# Side-chain replacements in a minibinder against a nucleotidyltransferase domain

A binder to this site must cover exposed nonpolar side chains while accommodating the charged groups beside them. The target is a nucleotidyltransferase domain protein from Desulfobacteraceae, and the binder is a helical miniprotein of 88 residues. All structures and outcomes here are computed, and experiments might show otherwise.

Target sequence: MMINKKHIITLLKEYKKKQAKKFGVTKMGIFGSVARGTVNKDSDIDIVVELSKRNLLNRIGLKMSLENFLGMPVDVVTYREDLSPLLKERISKDVIYV

Starting binder: PPSPASRADVEEAKAIIRKIALIVFGDDDHVDELFAQMDASGNRGVAAILREAASWLTGMLPDRHQYLIRRLRAIADRLEGAADEEDQ

Predicted starting complex, target first:
């Protein structure tokens, strides 16, 4: 299957509408290789979220739910002000919110 | 909060959870929030947290790591047993 940026954005908009609220997601975006349009079949999808409640169980459930919905591995980053400056710059440079 | 007799079980569970987070995510982000929730809970509350984690993680971890999930369930069993004894 050919996976591209536009297809992933469309799926994530649907995921946010249908499923994301149960994990407390208030904001969701992609960054990294998918957002830059350099994704290949071996890429993980880098997803940044803001959560109303932050704990490990929500992060675990969200990762599994997204992987099942997309059929691809995902990396879930929860946005915080105390993220490393390097990571914050990578997110802000590339991010596409859905 | 957990009873003093259960603190060793809670600390073992935290260590296992941190190990699992490193396996799954490559970092231990968000563990402190979960640990604070565990510290604020009684034995039944901690057991419920551990069983929920075990349920999610059964589908995520390869077979070679499944023993960690069995350890979490065993700790949950001990915490519930301690709570049942207190109710007697």
């Amino acid at each position: 299957m050919m996976i591209n940026k536009k297809h992933i954005i469309t799926l994530l908009k649907e995921y946010k509408k249908k499923q994301a609220k149960k994990f407390g997601v208030t904001k969701m975006g992609i960054f990294g290789s998918v957002a830059r349009g350099t994704v290949n079949k071996d890429s993980d999808i880098d997803i940044v979220v803001e959560l109303s409640k932050r704990n490990l169980l929500n992060r675990i459930g969200l990762k599994m739910s997204l992987e099942n919905f997309l059929g691809m591995p995902v990396d879930v980053v929860t946005y915080r002000e105390d993220l490393s400056p390097l990571l914050k710059e990578r997110i802000s440079k590339d991010v596409i919110y859905v | 909060p957990p009873s003093p007799a259960s603190r060793a079980d809670v600390e073992e569970a935290k260590a296992i959870i941190r190990k699992i987070a490193l396996i799954v995510f490559g970092d231990d982000d968000h563990v402190d929030e979960l640990f604070a929730q565990m510290d604020a809970s009684g034995n039944r509350g901690v057991a419920a947290i551990l069983r929920e984690a075990a349920s999610w993680l059964t589908g995520m971890l390869p077979d070679r790591h499944q023993y960690l999930i069995r350890r979490l369930r065993a700790i949950a069993d001990r915490l519930e047993g301690a709570a049942d004894e207190e109710d007697q």

The target presents L56, L57, I60 and M64 on a helical surface, flanked by R54, R59, K63 and R80. The starting binder meets the nonpolar patch with residues including A21, F25, L34, W56, L57 and M60, while its D27, D29 and E33 pair with arginines. Each step alters the running best, initially the starting binder, and every replacement refers to a binder position.

## Step 1

V24->G/D29->E/H30->N ranks far lower than the running best. Glycine removes the helix 1 side chain resting against target K63, and glutamate lengthens the loop residue paired with target R80. Asparagine replaces a histidine that lies among target R54, N55, L56 and R59 and hydrogen-bonds to T78. The variant has no reliable pose, so a loosened helix and a displaced charge are only possibilities.

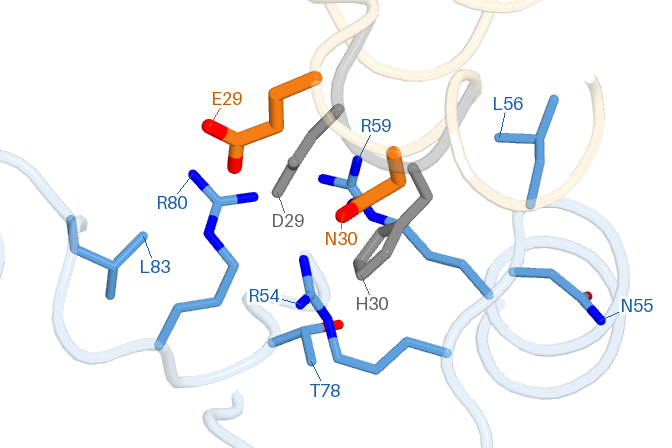
H30->N and D29->E overlaid on the earlier pose, with old side chains gray, new ones orange and target residues, including R59, T78 and R80, blue. Dashes in these pictures mark polar contacts in a single prediction; the text counts only contacts that most of the models share.

## Step 2

With D27->K/E33->K/G59->L, the modelled interface deteriorates sharply. In the running best, loop residue D27 forms a salt bridge with target R59, and E33 in helix 2 forms one with target R54. Lysines would turn both attractions into repulsions, a likely cause of the loss. Binder G59 has no steady target contact, though leucine could strain its loop.

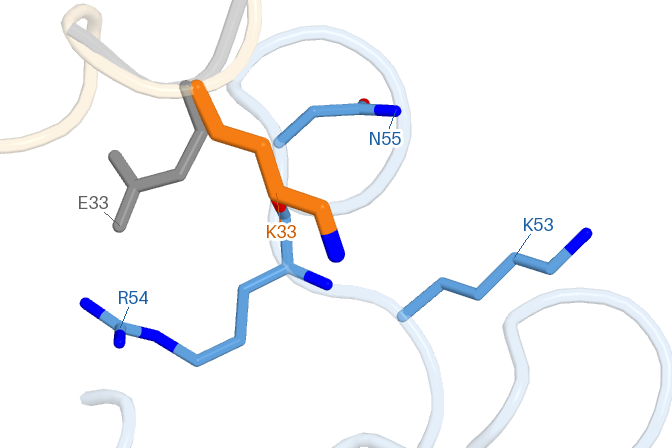
E33->K superimposed on the earlier pose, beside target K53, R54 and N55.

## Step 3

I17->M/E52->D/A53->L is expected to reduce affinity. Binder I17 in helix 1 grazes target L56, while in helix 3, E52 rests on target L57 and A53 just reaches it. Aspartate offers that leucine less hydrocarbon, and extra bulk at position 53 may crowd it, but the variant cannot be placed reliably enough to tell.

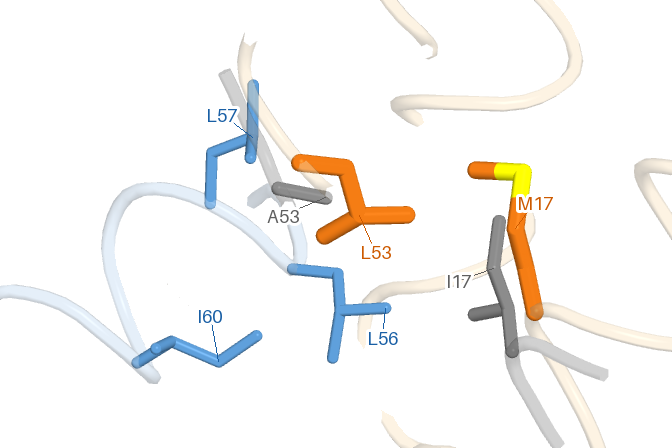
A53->L and I17->M with target L56, L57 and I60.

## Step 4

E33->Q/E52->G/G59->A is inferior by the score. Glutamine neutralizes the partner of target R54, and glycine removes the side chain lying against target L57. Glycine may also weaken helix 3, while alanine restricts a loop position with no steady target contact. The new pose is uncertain, and these effects cannot be separated.

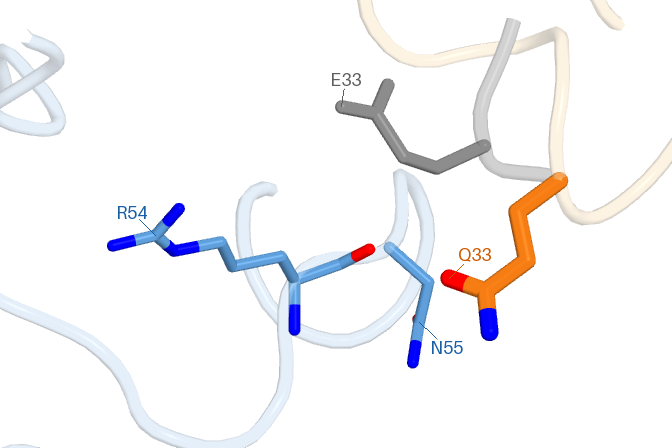
E33->Q next to target R54 and N55.

## Step 5

F25->E/D29->Y/I49->P is expected to reduce affinity greatly. Binder F25, in helix 1, nestles among target L56, R59, I60 and K63, where glutamate would bring a charge against nonpolar surface. Tyrosine gives up the salt bridge to target R80. Binder I49 only brushes target L57, but proline there could distort helix 3. Any of these might explain why no dependable pose emerges.

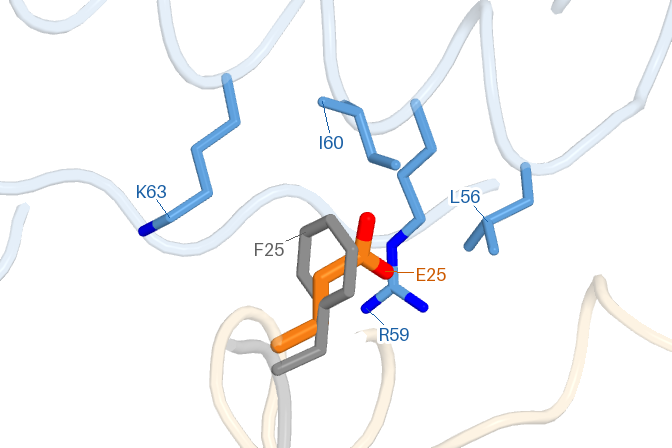
F25->E laid onto the earlier pose among target L56, R59, I60 and K63.

## Step 6

The variant F25->V/A53->R/M60->F ranks much lower. Valine probably cannot fill the space occupied by the F25 ring, and arginine introduces a large cation near target L57. Phenylalanine replaces a flexible loop methionine that lies against target K63 and M64. How the new side chains settle is unresolved.

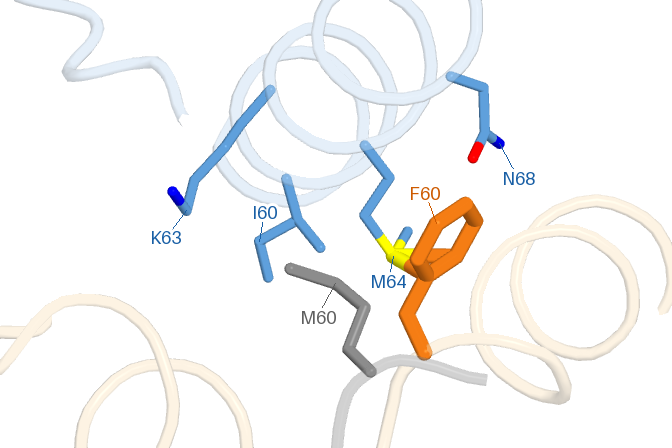
M60->F with target I60, K63, M64 and N68.

## Step 7

D27->Y/D29->W is far inferior by the score. Both loop aspartates become bulky neutral aromatics, forfeiting the salt bridges to target R59 and R80, and no trustworthy pose remains. Since nothing else changes, the result suggests that this loop benefits from small acidic residues, without showing which matters more.

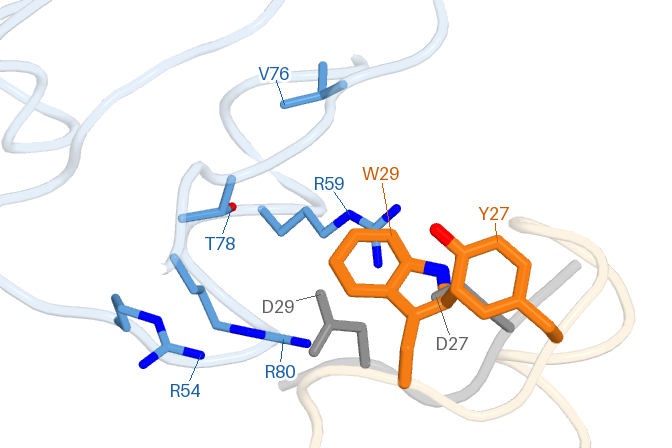
D27->Y and D29->W overlaid on the earlier pose near target R54, R59 and R80.

## Step 8

After H30->L/L57->W, the modelled interface deteriorates severely. Leucine cannot make the histidine's hydrogen bond to target T78. Binder L57 in helix 3 sits against target I60, and tryptophan may be too large for that spot. Crowding is plausible, but the pose is uncertain and neither replacement is tested alone.

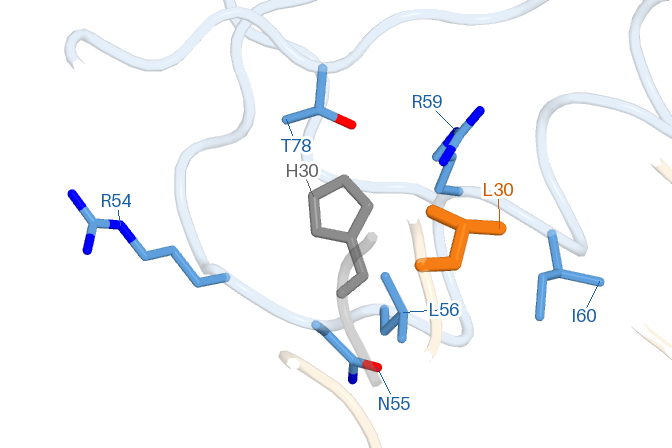
H30->L among target R54, N55, L56, R59 and T78.

## Step 9

H30->Q/W56->F/M60->Y ranks lower. Glutamine replaces the ring beside target T78, and phenylalanine shrinks a helix 3 residue that touches target F23, I60, G61 and M64. Tyrosine puts a rigid ring where methionine meets target K63 and M64. That position may prefer a flexible chain, although no reliable model supports the inference.

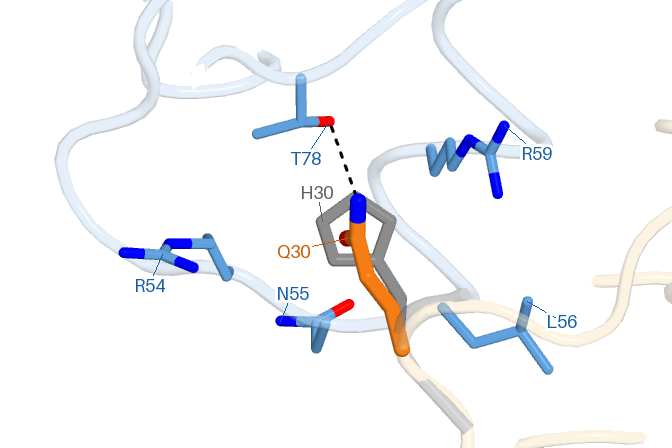
H30->Q with target R54, N55, L56, R59 and T78.

## Step 10

D29->Q/W56->Q is expected to reduce affinity. The first glutamine removes the charge paired with target R80. The second sets a polar amide where tryptophan covers target I60 and M64. Weaker electrostatic attraction and poorer nonpolar burial are both reasonable explanations, and the variant's own contacts are undetermined.

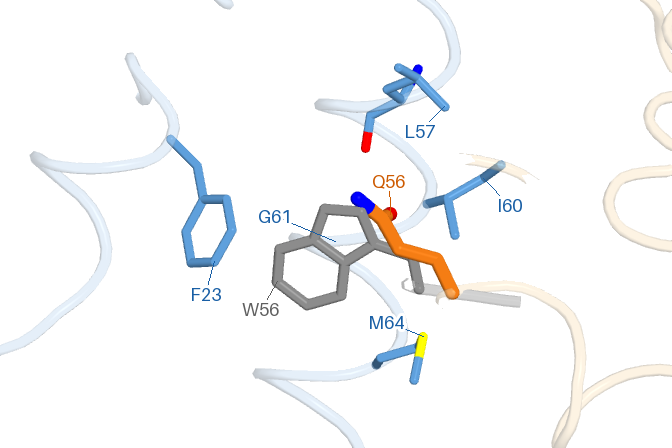
W56->Q beside target F23, L57, I60, G61 and M64.

## Step 11

F25->D/E52->D ranks far lower. Aspartate at position 25 removes the ring from target L56 and I60 and substitutes a carboxylate that is costly to bury. Nearby target R59 and K63 apparently do not compensate. The shorter acid facing target L57 may add to the loss, and the binder has no well-defined placement.

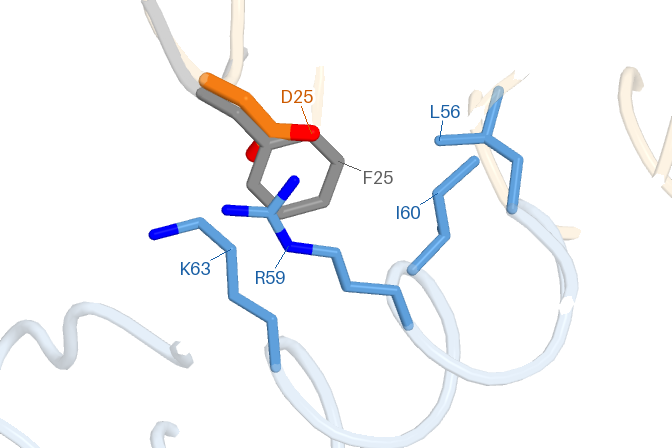
F25->D superimposed on the earlier pose with target L56, R59, I60 and K63.

## Step 12

By the score, F25->W/D29->S/L57->F is greatly inferior. Two binder side chains that touch target I60 grow larger while staying hydrophobic, and serine abandons the ion pair with target R80. Shape may matter as much as hydrophobicity here, but the lost charge and an unreliable pose leave this open.

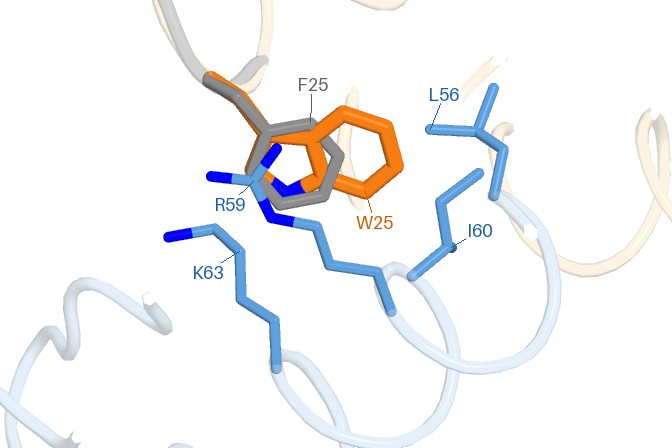
F25->W placed on the earlier pose among target L56, R59, I60 and K63.

## Step 13

With L34->I/Q37->S/M60->V, the modelled interface deteriorates. In helix 2, binder L34 contacts target L56 and L57, while Q37 lightly touches target N55. Isoleucine moves the branch point, and serine shortens the reach. Valine is likewise shorter than the methionine spanning target K63 and M64. A looser fit is plausible, though the new arrangement is unclear.

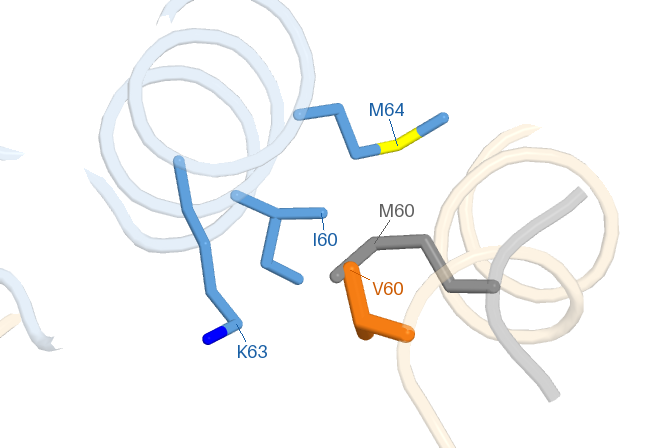
M60->V near target I60, K63 and M64.

## Step 14

I17->L/E52->L ranks higher and becomes the running best. Binder L17 grazes target L56 as isoleucine does, and L52 touches target L57 more lightly than glutamate, so direct contacts do not explain the gain. Removing a charge beside a target leucine, or adjusting the binder's own helices, may help.

Elsewhere, binder H30 trades its packing against target L56 for a hydrogen bond between their backbones. Target N55 gains a contact with binder L34 and a hydrogen bond from binder Q37.

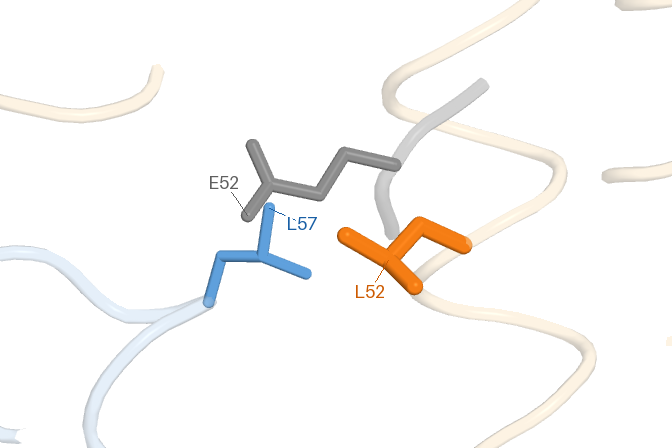
E52->L beside target L57.

## Step 15

H30->W/W56->L/M60->R is expected to enhance affinity, and all three replacements are carried forward. Binder W30 lacks the backbone hydrogen bond but spreads over target L51, R54, N55, L56, R59 and T78. Binder L56 keeps contact with target L57 and I60 while releasing G61 and M64. Binder R60 leaves target I60 and K63, stays against M64 and forms a salt bridge with E67.

Arginine seems suited to this edge, offering hydrocarbon to the methionine and charge to the glutamate, although its share of the gain is unknown. Binder E33 also pairs with target R54 in this model, while binder L34 and Q37 lose their interactions with target N55.

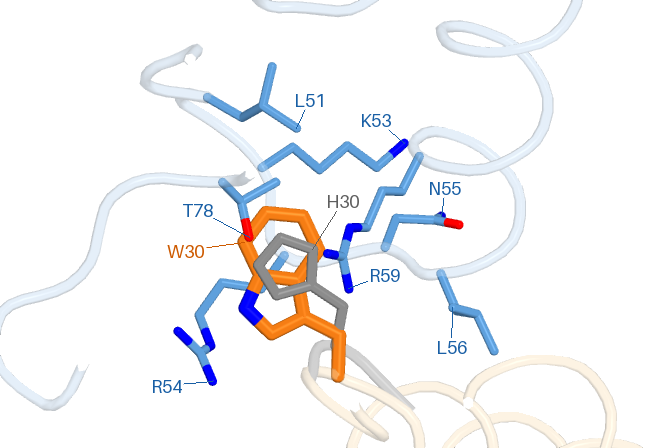
H30->W with target L51, R54, N55, L56, R59 and T78.

## Step 16

W30->G/A40->G/R51->N is superior by the score and becomes the running best. Glycine gives up the broad tryptophan contact and restores the backbone hydrogen bond to target L56. Positions 40 and 51, in helices 2 and 3, have no steady target contact before or after.

Binder D27 adds a salt bridge to target R80, D29 gains a backbone hydrogen bond to target R59, and E33 touches target N55 while losing its ion pair with R54. Binder L56 loses contact with target L57. Glycine may let the acidic loop settle more favorably against the arginines, though indirect effects of the other replacements remain possible.

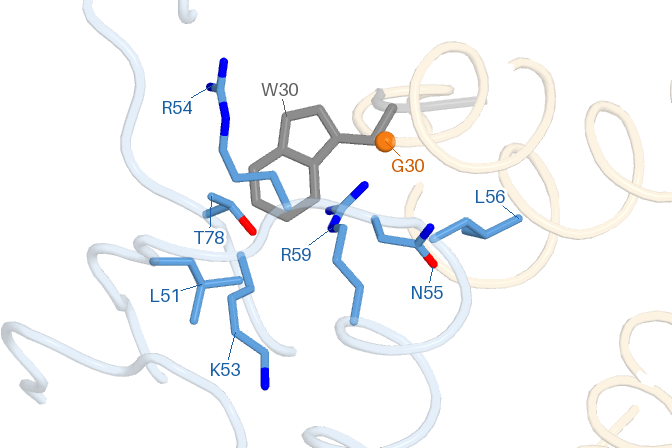
W30->G with target L51, R54, N55, L56, R59 and T78.

## Step 17

F25->Y/D27->L/L34->F ranks far lower, leaving the running best unchanged. Tyrosine adds a hydroxyl to the ring seated by target L56 and I60, and leucine removes the salt bridges to target R59 and R80. Phenylalanine enlarges the side chain against target N55, L56 and L57. Without a dependable pose, lost charge pairing and crowding both remain candidates.

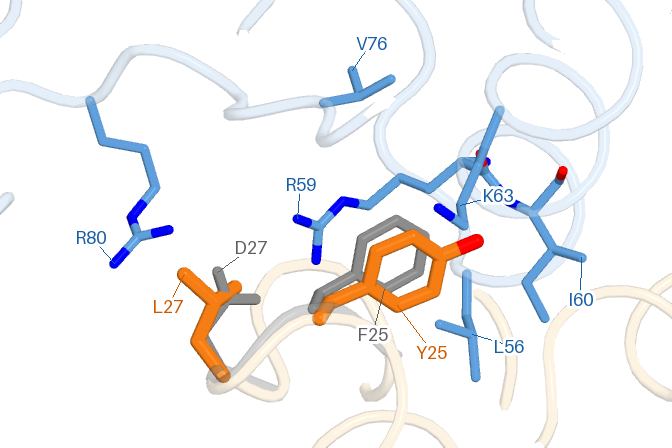
F25->Y and D27->L overlaid on the earlier pose near target L56, R59, I60, K63 and R80.

## The resulting design and what the target favors

The overall best is the design from step 16, carrying I17->L/H30->G/A40->G/R51->N/E52->L/W56->L/M60->R. It ranks far higher than the starting binder, and its interface is predicted with confidence.

Final binder: PPSPASRADVEEAKAILRKIALIVFGDDDGVDELFAQMDGSGNRGVAAILNLAASLLTGRLPDRHQYLIRRLRAIADRLEGAADEEDQ

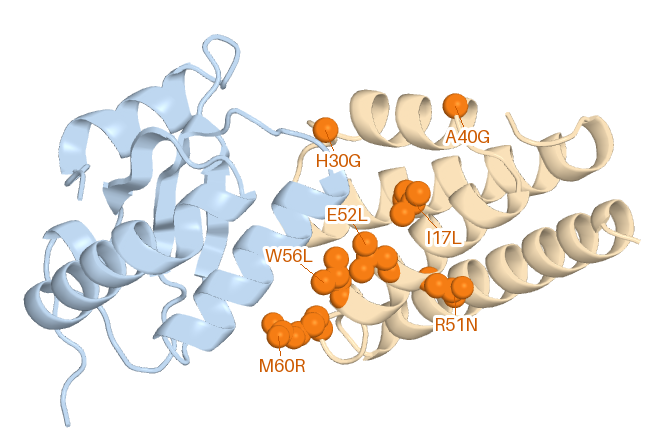
The final complex, with the target pale blue, the binder pale orange and side chains that differ from the start as orange spheres.

The predictions favor a closely fitted nonpolar center. Binder F25 lies among target L56, R59, I60 and K63, with binder A21 and V24 alongside. Binder L34 and L52 cover target L57, and binder L56 and L57 meet target I60.

Around this center they favor complementary polar groups. In the final model, binder D27 pairs with target R59 and R80, binder D29 pairs with target R54, and binder Q37 hydrogen-bonds to target N55. The long cation of binder R60 lies across target M64 to reach E67 and N68. Position 30 accommodates both tryptophan and glycine, and the best design uses only its backbone.

The predictions disfavor designs that remove or reverse the loop's negative charges, replace F25, enlarge binder L34 or L57, or put proline in helix 3. Because every step combines replacements, these preferences are inferred from patterns across designs, and none is established for a single residue.